Antibody mutations against a flax S-protein homolog

The target was an S-protein homolog from Linum, possibly a single domain of it.

Target sequence: MVIHKKLQFAAVLLATVVAALATNQPDNLPNELTVHVISNLRDKILIVHCQSESFDLGARVLEIGRGFSWGFRRKFNTHFRCDLAVEDKRLTVDAFVNGGTYRKYIYVRDSGVYGEDLIAVWRQI

Starting antibody Fv, numbered sequentially along each chain: VH: EVQLVESGGGLVQPGGSLRLSCAASGFTFTSGDMHWVRQAPGKGLEWVASIDPYFGWTSYADSVKGRFTISADTSKNTAYLQMNSLRAEDTAVYYCARETNVDEEVRASTGRLGYWGQGTLVTVSS VL: DIQMTQSPSSLSASVGDRVTITCRASQSINNYVAWYQQKPGKAPKLLIYSASSLQSGVPSRFSGSRSGTDFTLTISSLQPEDFATYYCQQFNNPYNTITFGQGTKVEIK

This is the structural model for those sequences.
Amino acid sequence: MVIHKKLQFAAVLLATVVAALATNQPDNLPNELTVHVISNLRDKILIVHCQSESFDLGARVLEIGRGFSWGFRRKFNTHFRCDLAVEDKRLTVDAFVNGGTYRKYIYVRDSGVYGEDLIAVWRQI
Amino acid sequence: EVQLVESGGGLVQPGGSLRLSCAASGFTFTSGDMHWVRQAPGKGLEWVASIDPYFGWTSYADSVKGRFTISADTSKNTAYLQMNSLRAEDTAVYYCARETNVDEEVRASTGRLGYWGQGTLVTVSS
Amino acid sequence: DIQMTQSPSSLSASVGDRVTITCRASQSINNYVAWYQQKPGKAPKLLIYSASSLQSGVPSRFSGSRSGTDFTLTISSLQPEDFATYYCQQFNNPYNTITFGQGTKVEIK
């Protein structure tokens, strides 16, 4: 029963992402880069705080299935880092480093943080 | 040129329903949030709802939660406000507004409402 | 939610006067505060964003500043076209919500 619901939920999320890509992704300014941090936590609130040396995007509270996105133009050493908090657990990830893709997705799950592949697991003390 | 054109306002009885539309042009529709802001006659501005047209994420003022639904149709570059269970205190001019980030190096939601429509009047009266 | 207490509710001034309008946020926030001008029968117009940044096309006599939870809009030399109602606005970025102040009507003396 739980496995069926997880597969059904995952299929819905996958279809949503595929539909968004199939709608011919945004006509943003040429060379604009975007990063998307998405909460795939089952029943927990995610707090995300992303910043670079020059920009503090501020803390954001993400309920289940919600996300936070921003855009920017690539500069020589652009680097965004995000501090993630779920209950009493913390994790910091590089959301963007030079050489990254022009649309980057970061998924925060109960098991860890994912881009295309696993980025990090939640630490146990 | 950015344009926002509201429509769908009118006279409706308490408990009734109405759907507002905001037709948008002159920008990439999915690149920023759309908002509804209302103003009761002789009163100040009150934020109602917002939507991220790319992901469909929504936020609502407490005064309208459970009664109003914001949505967007990216194929028509249009945002909507479905208003149900209307009350006399919902009487207002409803503005569609758009965030702008064209003057910044980083484009993020910050509540900067740079573009506004001219509004559509909703009157809830017996 | 963050509350924005705007003062005064109205003021009378003459052309050439320096006008100051204040908003107090109920709690500490980032700099995502905006100021809008609204004339009767018209949509609001963005003047100031991020507390102190001047929107493109807005005259330089408009300025914004912050001190703690107090935000100020200043018009250095009031012009005839500046008689309007002014609103402050806070973006509560943790929850993606918006709160407006109650407004300040600037009238001719």

All structures and outcomes here are model predictions, untested by experiment.

The first design carried light-chain N96I, and what this did, basically, was reduce predicted binding sharply. Asn96, in CDR-L3, had only grazed the target's Arg60, yet with isoleucine there the model found no reliable binding pose. So faint a contact does not explain the loss, though a branched, nonpolar side chain may have disturbed the loop's shape. The starting sequence remained the working design.

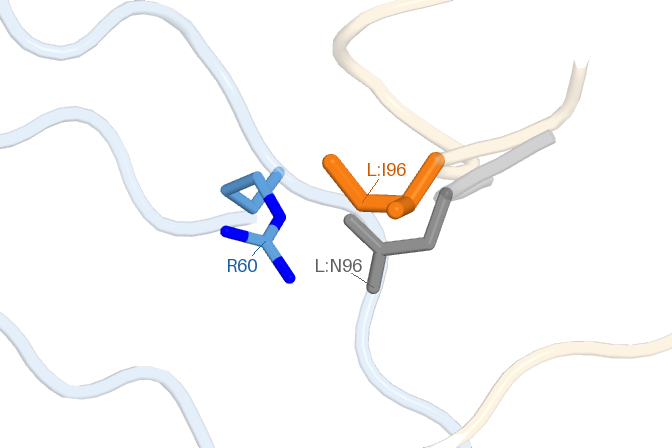
Light-chain N96I beside target Arg60, with the old side chain gray, the new one orange and target residues blue. Only one of the repeated predictions is pictured each time, with dashes for its possible hydrogen bonds; the description keeps to bonds found in a majority of the models.

After heavy-chain W57I, predicted affinity was greatly reduced. Trp57, in CDR-H2, had rested against target Ile38, Arg66 and Gly67, and the isoleucine version could not be placed on the target with confidence. Glycine leaves the backbone exposed, offering a surface that suits a broad, flat ring. Isoleucine is also hydrophobic but probably could not cover that area. Tryptophan stayed.

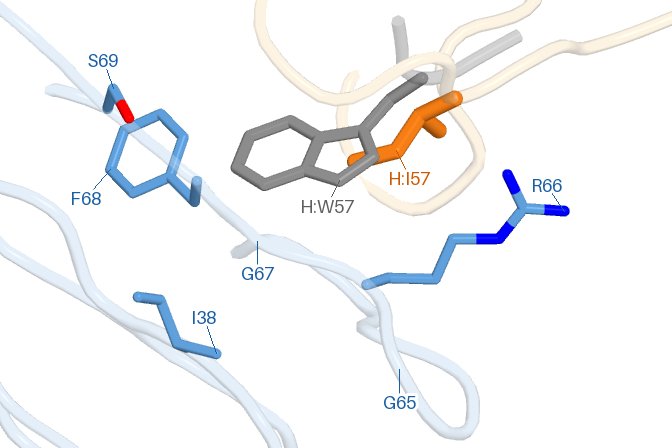
Heavy-chain W57I with target Ile38 and the stretch from Gly65 to Ser69.

Heavy-chain Y54R came through with higher predicted affinity. Tyr54, also in CDR-H2, had brushed target His36, Arg103 and Tyr105, whereas arginine brushed only Tyr105. Elsewhere, heavy-chain Thr28 lost its packing on target Asp27. These contacts do not account for the improvement, but the mutation entered the working design.

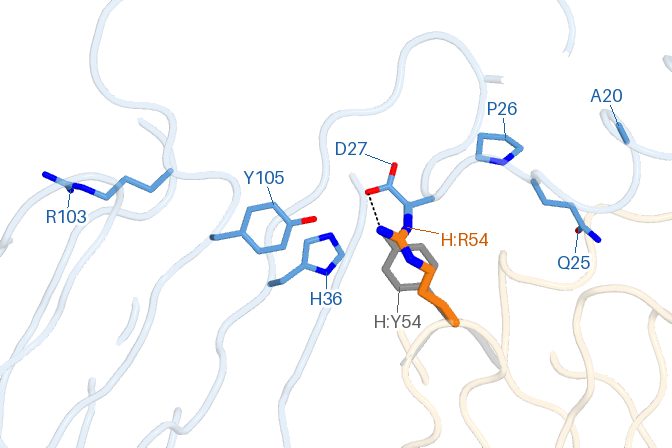
Heavy-chain Y54R with target residues including His36, Arg103 and Tyr105.

With light-chain N93V, the binder appeared in the model to hold the target more tightly. Asn93, in CDR-L3, had hydrogen-bonded to the backbone of target Ala59 and packed against Arg60. Valine gave up the bond and packed against both Gly58 and Arg60. An exposed hydrogen bond often earns little because water can replace it, so nonpolar contact was plausibly the better trade. Valine was carried forward.

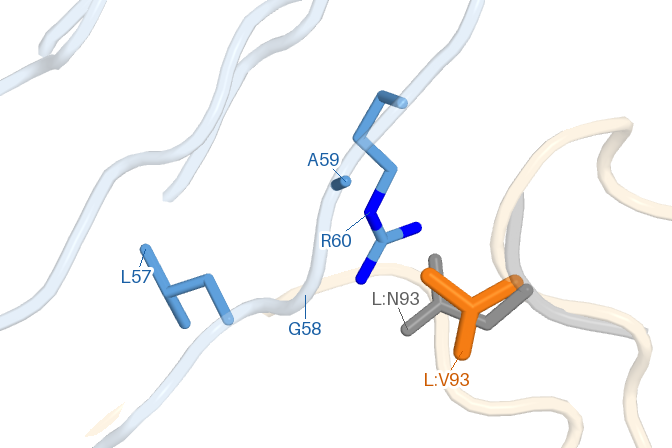
Light-chain N93V with target Leu57, Gly58, Ala59 and Arg60.

What light-chain P94D did was weaken predicted binding severely. Pro94, in the same loop, had made a backbone-to-backbone hydrogen bond with target Val61. Aspartate preserved that bond and even added packing on Val61, so no lost contact explained the result. Possibly the loop needed proline's rigidity, or a charge was costly beside a hydrophobic residue. Proline was retained.

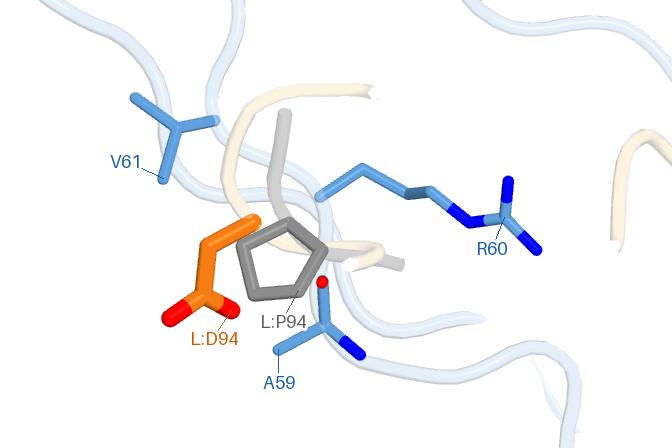
Light-chain P94D with target Ala59, Arg60 and Val61.

Following heavy-chain D52Y, computed affinity improved. Asp52, in CDR-H2, had made no lasting contact with the target. Tyrosine reached target Ser69, and heavy-chain Phe55 gained packing on target Ile38. The benefit could have come from these contacts or from removing an acidic group that had no partner across the interface. The mutation joined the working design.

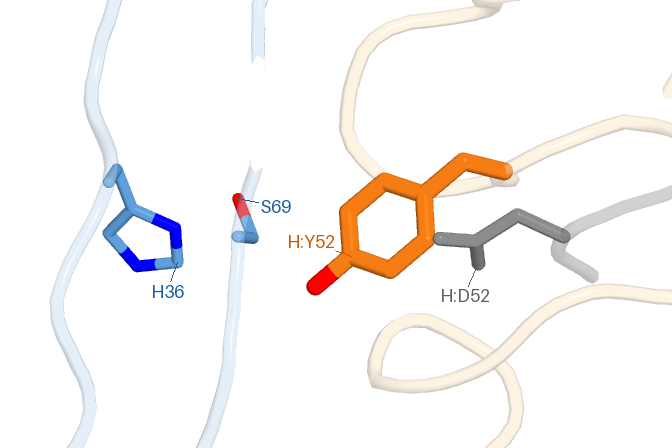
Heavy-chain D52Y with target His36 and Ser69.

Heavy-chain F27L registered no real change in predicted affinity. Phe27, in CDR-H1, had made a hydrogen bond from its backbone to target Gln25 and packed against Asp27, while the smaller leucine only skimmed both. Those contacts near the target's N-terminus apparently contributed little. The working design kept phenylalanine.

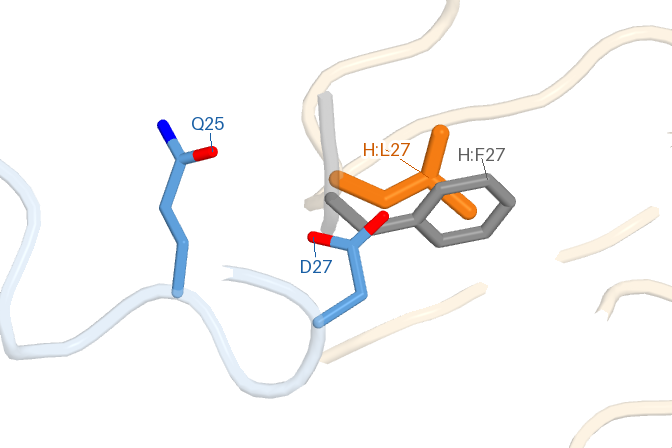
Heavy-chain F27L with target Gln25 and Asp27.

With heavy-chain F55A + heavy-chain E105L + light-chain V93N, the binder was predicted to bind far less tightly. Heavy-chain Phe55 had packed on target His36 and Ile38. Glu105, in CDR-H3, had packed on the target's own Phe55, bonded backbone to backbone with Arg73 and formed a salt bridge with Lys75. Light-chain Val93 had covered target Gly58 and Arg60.

No credible pose survived the loss of a ring, a negative charge and a nonpolar contact together. Asparagine at light-chain 93 had supported a pose before, which cast suspicion on the heavy-chain mutations, but their effects could not be separated. None of the three was kept.

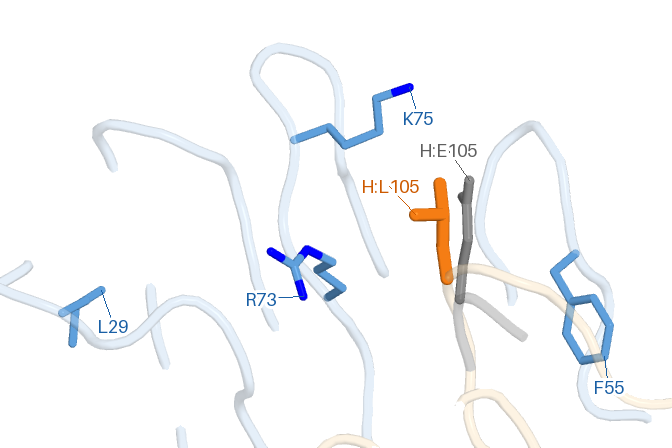
Heavy-chain E105L with target Leu29, Phe55, Arg73 and Lys75.

What heavy-chain N101S did, in essence, was leave predicted binding as it was. Asn101, in CDR-H3, had lightly touched target Asp27, Asn28 and Leu29, and serine settled against Leu29 alone. A small polar side chain buries little surface, which may be why the new contact brought no advantage. The working design was unchanged.

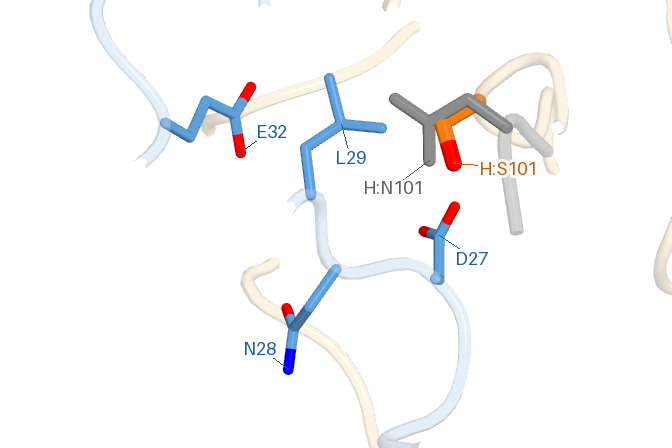
Heavy-chain N101S with target Asp27, Asn28, Leu29 and Glu32.

After heavy-chain G26L, modelled affinity was about the same. Gly26, in CDR-H1, had been in marginal contact with target Gln25 and Pro26, and leucine found no steady partner. Heavy-chain Arg54 also no longer sat close to the like charge of target Lys104, to no evident benefit. The added bulk presumably lay outside the interface, and glycine stayed.

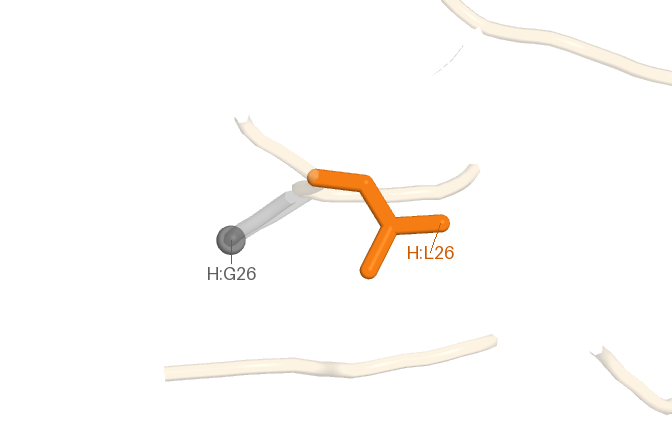
Heavy-chain G26L, with the old binder laid onto the new pose and no target residue near enough to draw.

Heavy-chain S31T + heavy-chain S109P + light-chain V93L came out ahead in predicted affinity. In CDR-H1, Ser31 had barely reached target Asn28, whereas threonine hydrogen-bonded to it. In CDR-H3, proline kept the backbone hydrogen bond that Ser109 had made to target Arg60 and added packing on Phe68. Leucine at light-chain 93 covered target Gly58 and Arg60, as valine had, while light-chain Asn96 lost a hydrogen bond to Arg60.

Proline can stiffen a loop and sits well against aromatic rings, but no single mutation could be credited with the gain. All three passed into the working design.

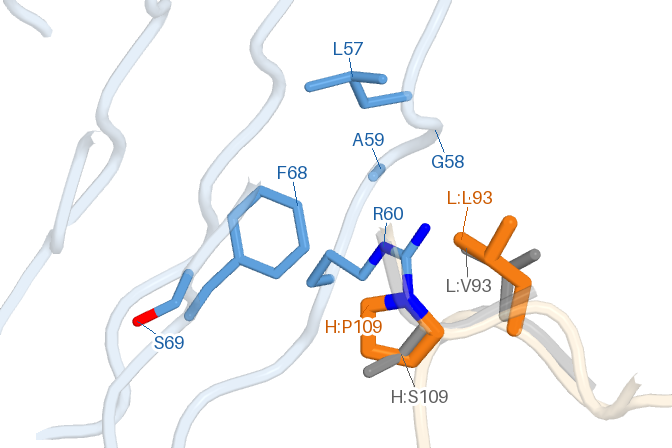
Light-chain V93L and heavy-chain S109P with target Leu57 to Arg60, Phe68 and Ser69.

With heavy-chain T28I, the binder appeared to bind just as tightly in the model. Thr28, in CDR-H1, had grazed target Pro26 and Asn28, and isoleucine packed on Pro26 and Leu29. Heavy-chain Thr30 gained packing on target Gln25 and a hydrogen bond to the Pro26 backbone, while heavy-chain Thr31 traded its bond to target Asn28 for packing on Asp27. This part of the target may be too flexible to reward extra contacts. The mutation was set aside.

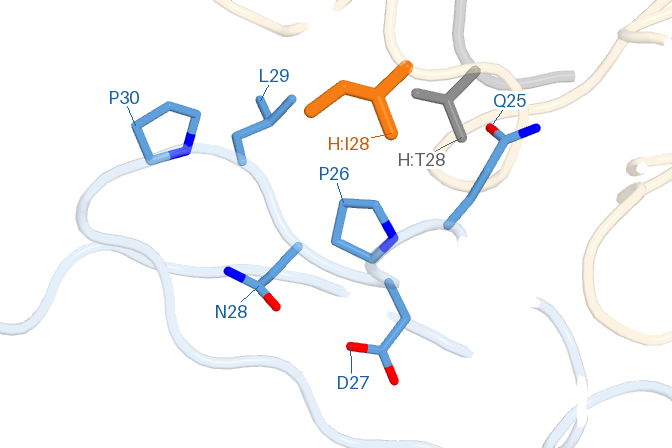
Heavy-chain T28I with the target stretch from Gln25 to Pro30.

What heavy-chain Y52Q did was leave computed binding roughly level. Tyr52 had packed on target Ser69, and glutamine made no steady contact. Heavy-chain Arg107 exchanged packing on target Leu29 for a hydrogen bond to the Asp27 backbone, and heavy-chain Thr31 lost its bond to target Asn28. Since the ring was dispensable, the earlier gain at this position may have come mainly from removing aspartate. Tyrosine remained in the working design.

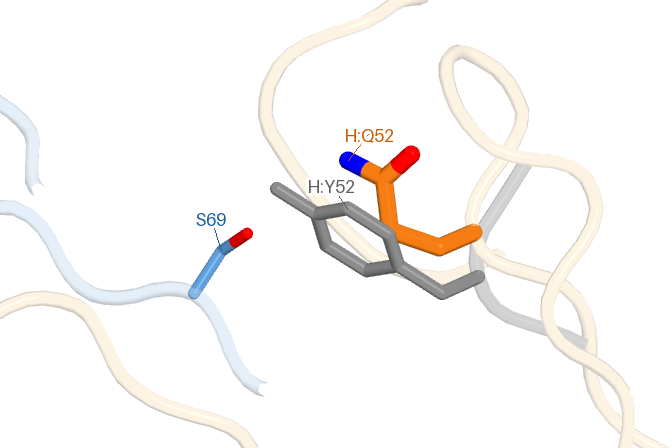
Heavy-chain Y52Q with target Ser69.

After heavy-chain W57S, predicted affinity fell steeply. Trp57 had by then been lying along target Arg66, Gly67, Phe68 and Ser69. Serine still touched Arg66 and hydrogen-bonded to the Gly67 backbone, but it left the rest uncovered, and heavy-chain Thr31 again lost its bond to target Asn28. Neither a hydrophobic nor a polar replacement had served, suggesting that tryptophan's size and flatness were what mattered. It stayed in place.

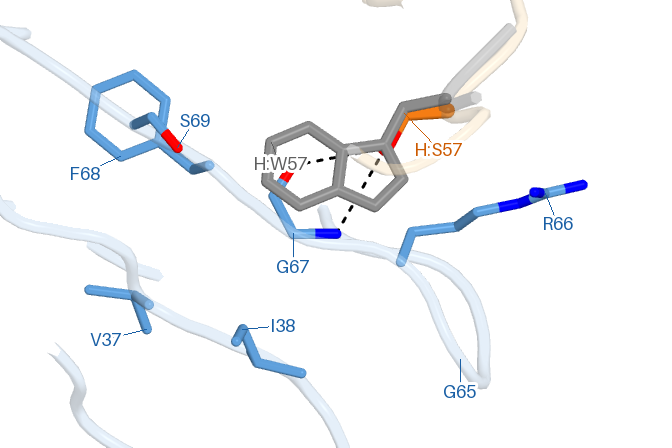
Heavy-chain W57S with target Val37, Ile38 and Gly65 to Ser69.

Heavy-chain R54Y, a reversion, showed lower predicted affinity. In the working design, Arg54 hydrogen-bonded to target Tyr105 despite lying near the positive Lys104. Tyrosine only brushed Tyr105, and the bond between heavy-chain Thr31 and target Asn28 also disappeared. Arginine's long reach may have helped, though its bond had not been evident when it was first introduced. Preferred in both directions, arginine was kept.

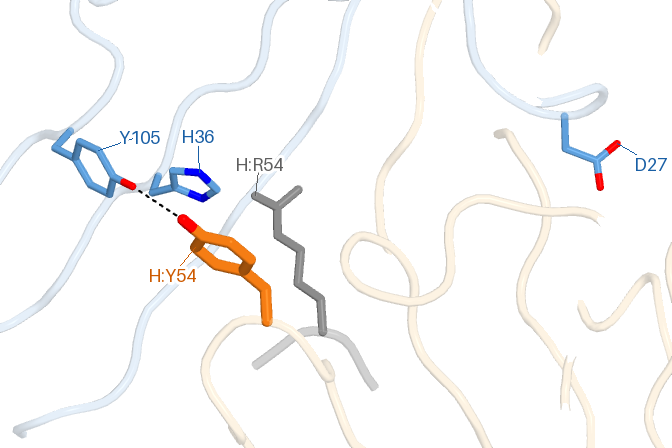
Heavy-chain R54Y with target Asp27, His36 and Tyr105.

With heavy-chain T31L + heavy-chain F55L + light-chain L93P, the binder was expected to bind less tightly. Leucine at heavy-chain 31 replaced the hydrogen bond to target Asn28 with packing on Thr34, and leucine at heavy-chain 55 still met target His36. Proline at light-chain 93 kept target Arg60 but lost Gly58. Heavy-chain Tyr52 gained packing on target His36 and hydrogen bonds to His36 and Ser69, while heavy-chain Arg107 left target Leu29.

The missing ring or the thinner cover over target Gly58 could have outweighed the new bonds, but the cause was not isolated. The working design stood.

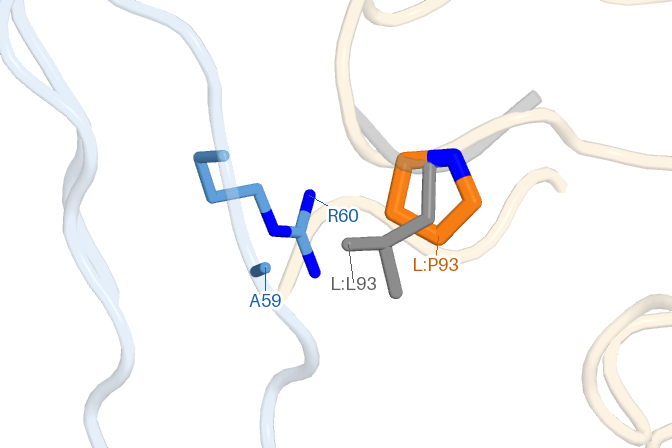
Light-chain L93P with target Ala59 and Arg60, the old binder laid onto the new pose.

What heavy-chain R107K did, basically, was cut predicted binding drastically. Arg107, in CDR-H3, had formed a salt bridge with target Glu32, packed on Leu29 and Gly71, and bonded backbone to backbone with Gly71. With lysine the binder adopted a different pose, in which this residue lay against target Glu53. Lysine keeps the charge but lacks arginine's flat guanidinium group, whose shape and hydrogen bonding probably anchored the loop. Arginine was retained.

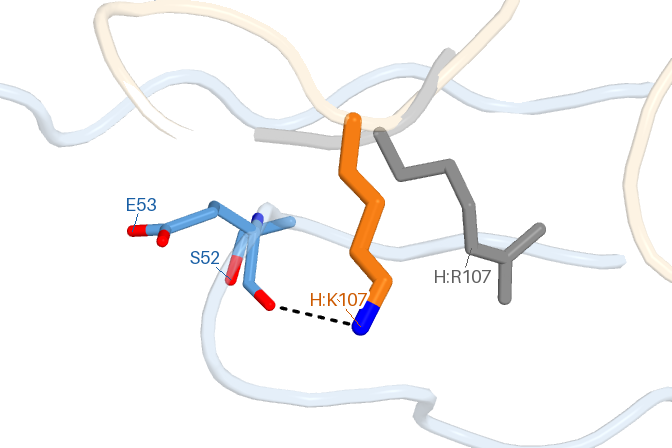
Heavy-chain R107K with target Ser52 and Glu53, the old binder laid onto the new pose.

The best design overall differed from the start by heavy-chain S31T + D52Y + Y54R + S109P and light-chain N93L. It had a confidently modelled interface and was predicted to bind far better than the starting antibody.

Final sequence: VH: EVQLVESGGGLVQPGGSLRLSCAASGFTFTTGDMHWVRQAPGKGLEWVASIYPRFGWTSYADSVKGRFTISADTSKNTAYLQMNSLRAEDTAVYYCARETNVDEEVRAPTGRLGYWGQGTLVTVSS VL: DIQMTQSPSSLSASVGDRVTITCRASQSINNYVAWYQQKPGKAPKLLIYSASSLQSGVPSRFSGSRSGTDFTLTISSLQPEDFATYYCQQFNLPYNTITFGQGTKVEIK

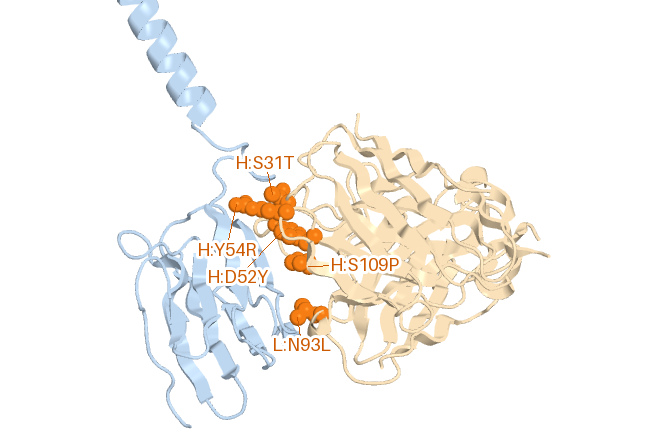
The whole final complex, with the target pale blue, the binder pale orange and the side chains that differ from the start as orange spheres.

For this target, the predictions favor a tryptophan at heavy-chain 57 lying along target Arg66 to Ser69, and an arginine at heavy-chain 107 engaging target Glu32 and Gly71. In the light chain they favor a nonpolar, branched side chain at 93 over target Gly58 and Arg60, proline at 94 beside target Val61, and asparagine over isoleucine at 96. They also prefer arginine at heavy-chain 54 near target Tyr105, and a neutral residue such as tyrosine or glutamine at heavy-chain 52.

With less certainty, because these were changed only in combination, they favor heavy-chain Phe55 against target His36, heavy-chain Glu105 opposite target Lys75, heavy-chain Pro109 against target Phe68, and threonine at heavy-chain 31. Mutations at heavy-chain 26, 27, 28 and 101, facing the target's N-terminal stretch, made little predicted difference. The models argue against shrinking the tryptophan, replacing heavy-chain Arg107 with lysine, and placing aspartate at light-chain 94 or heavy-chain 52.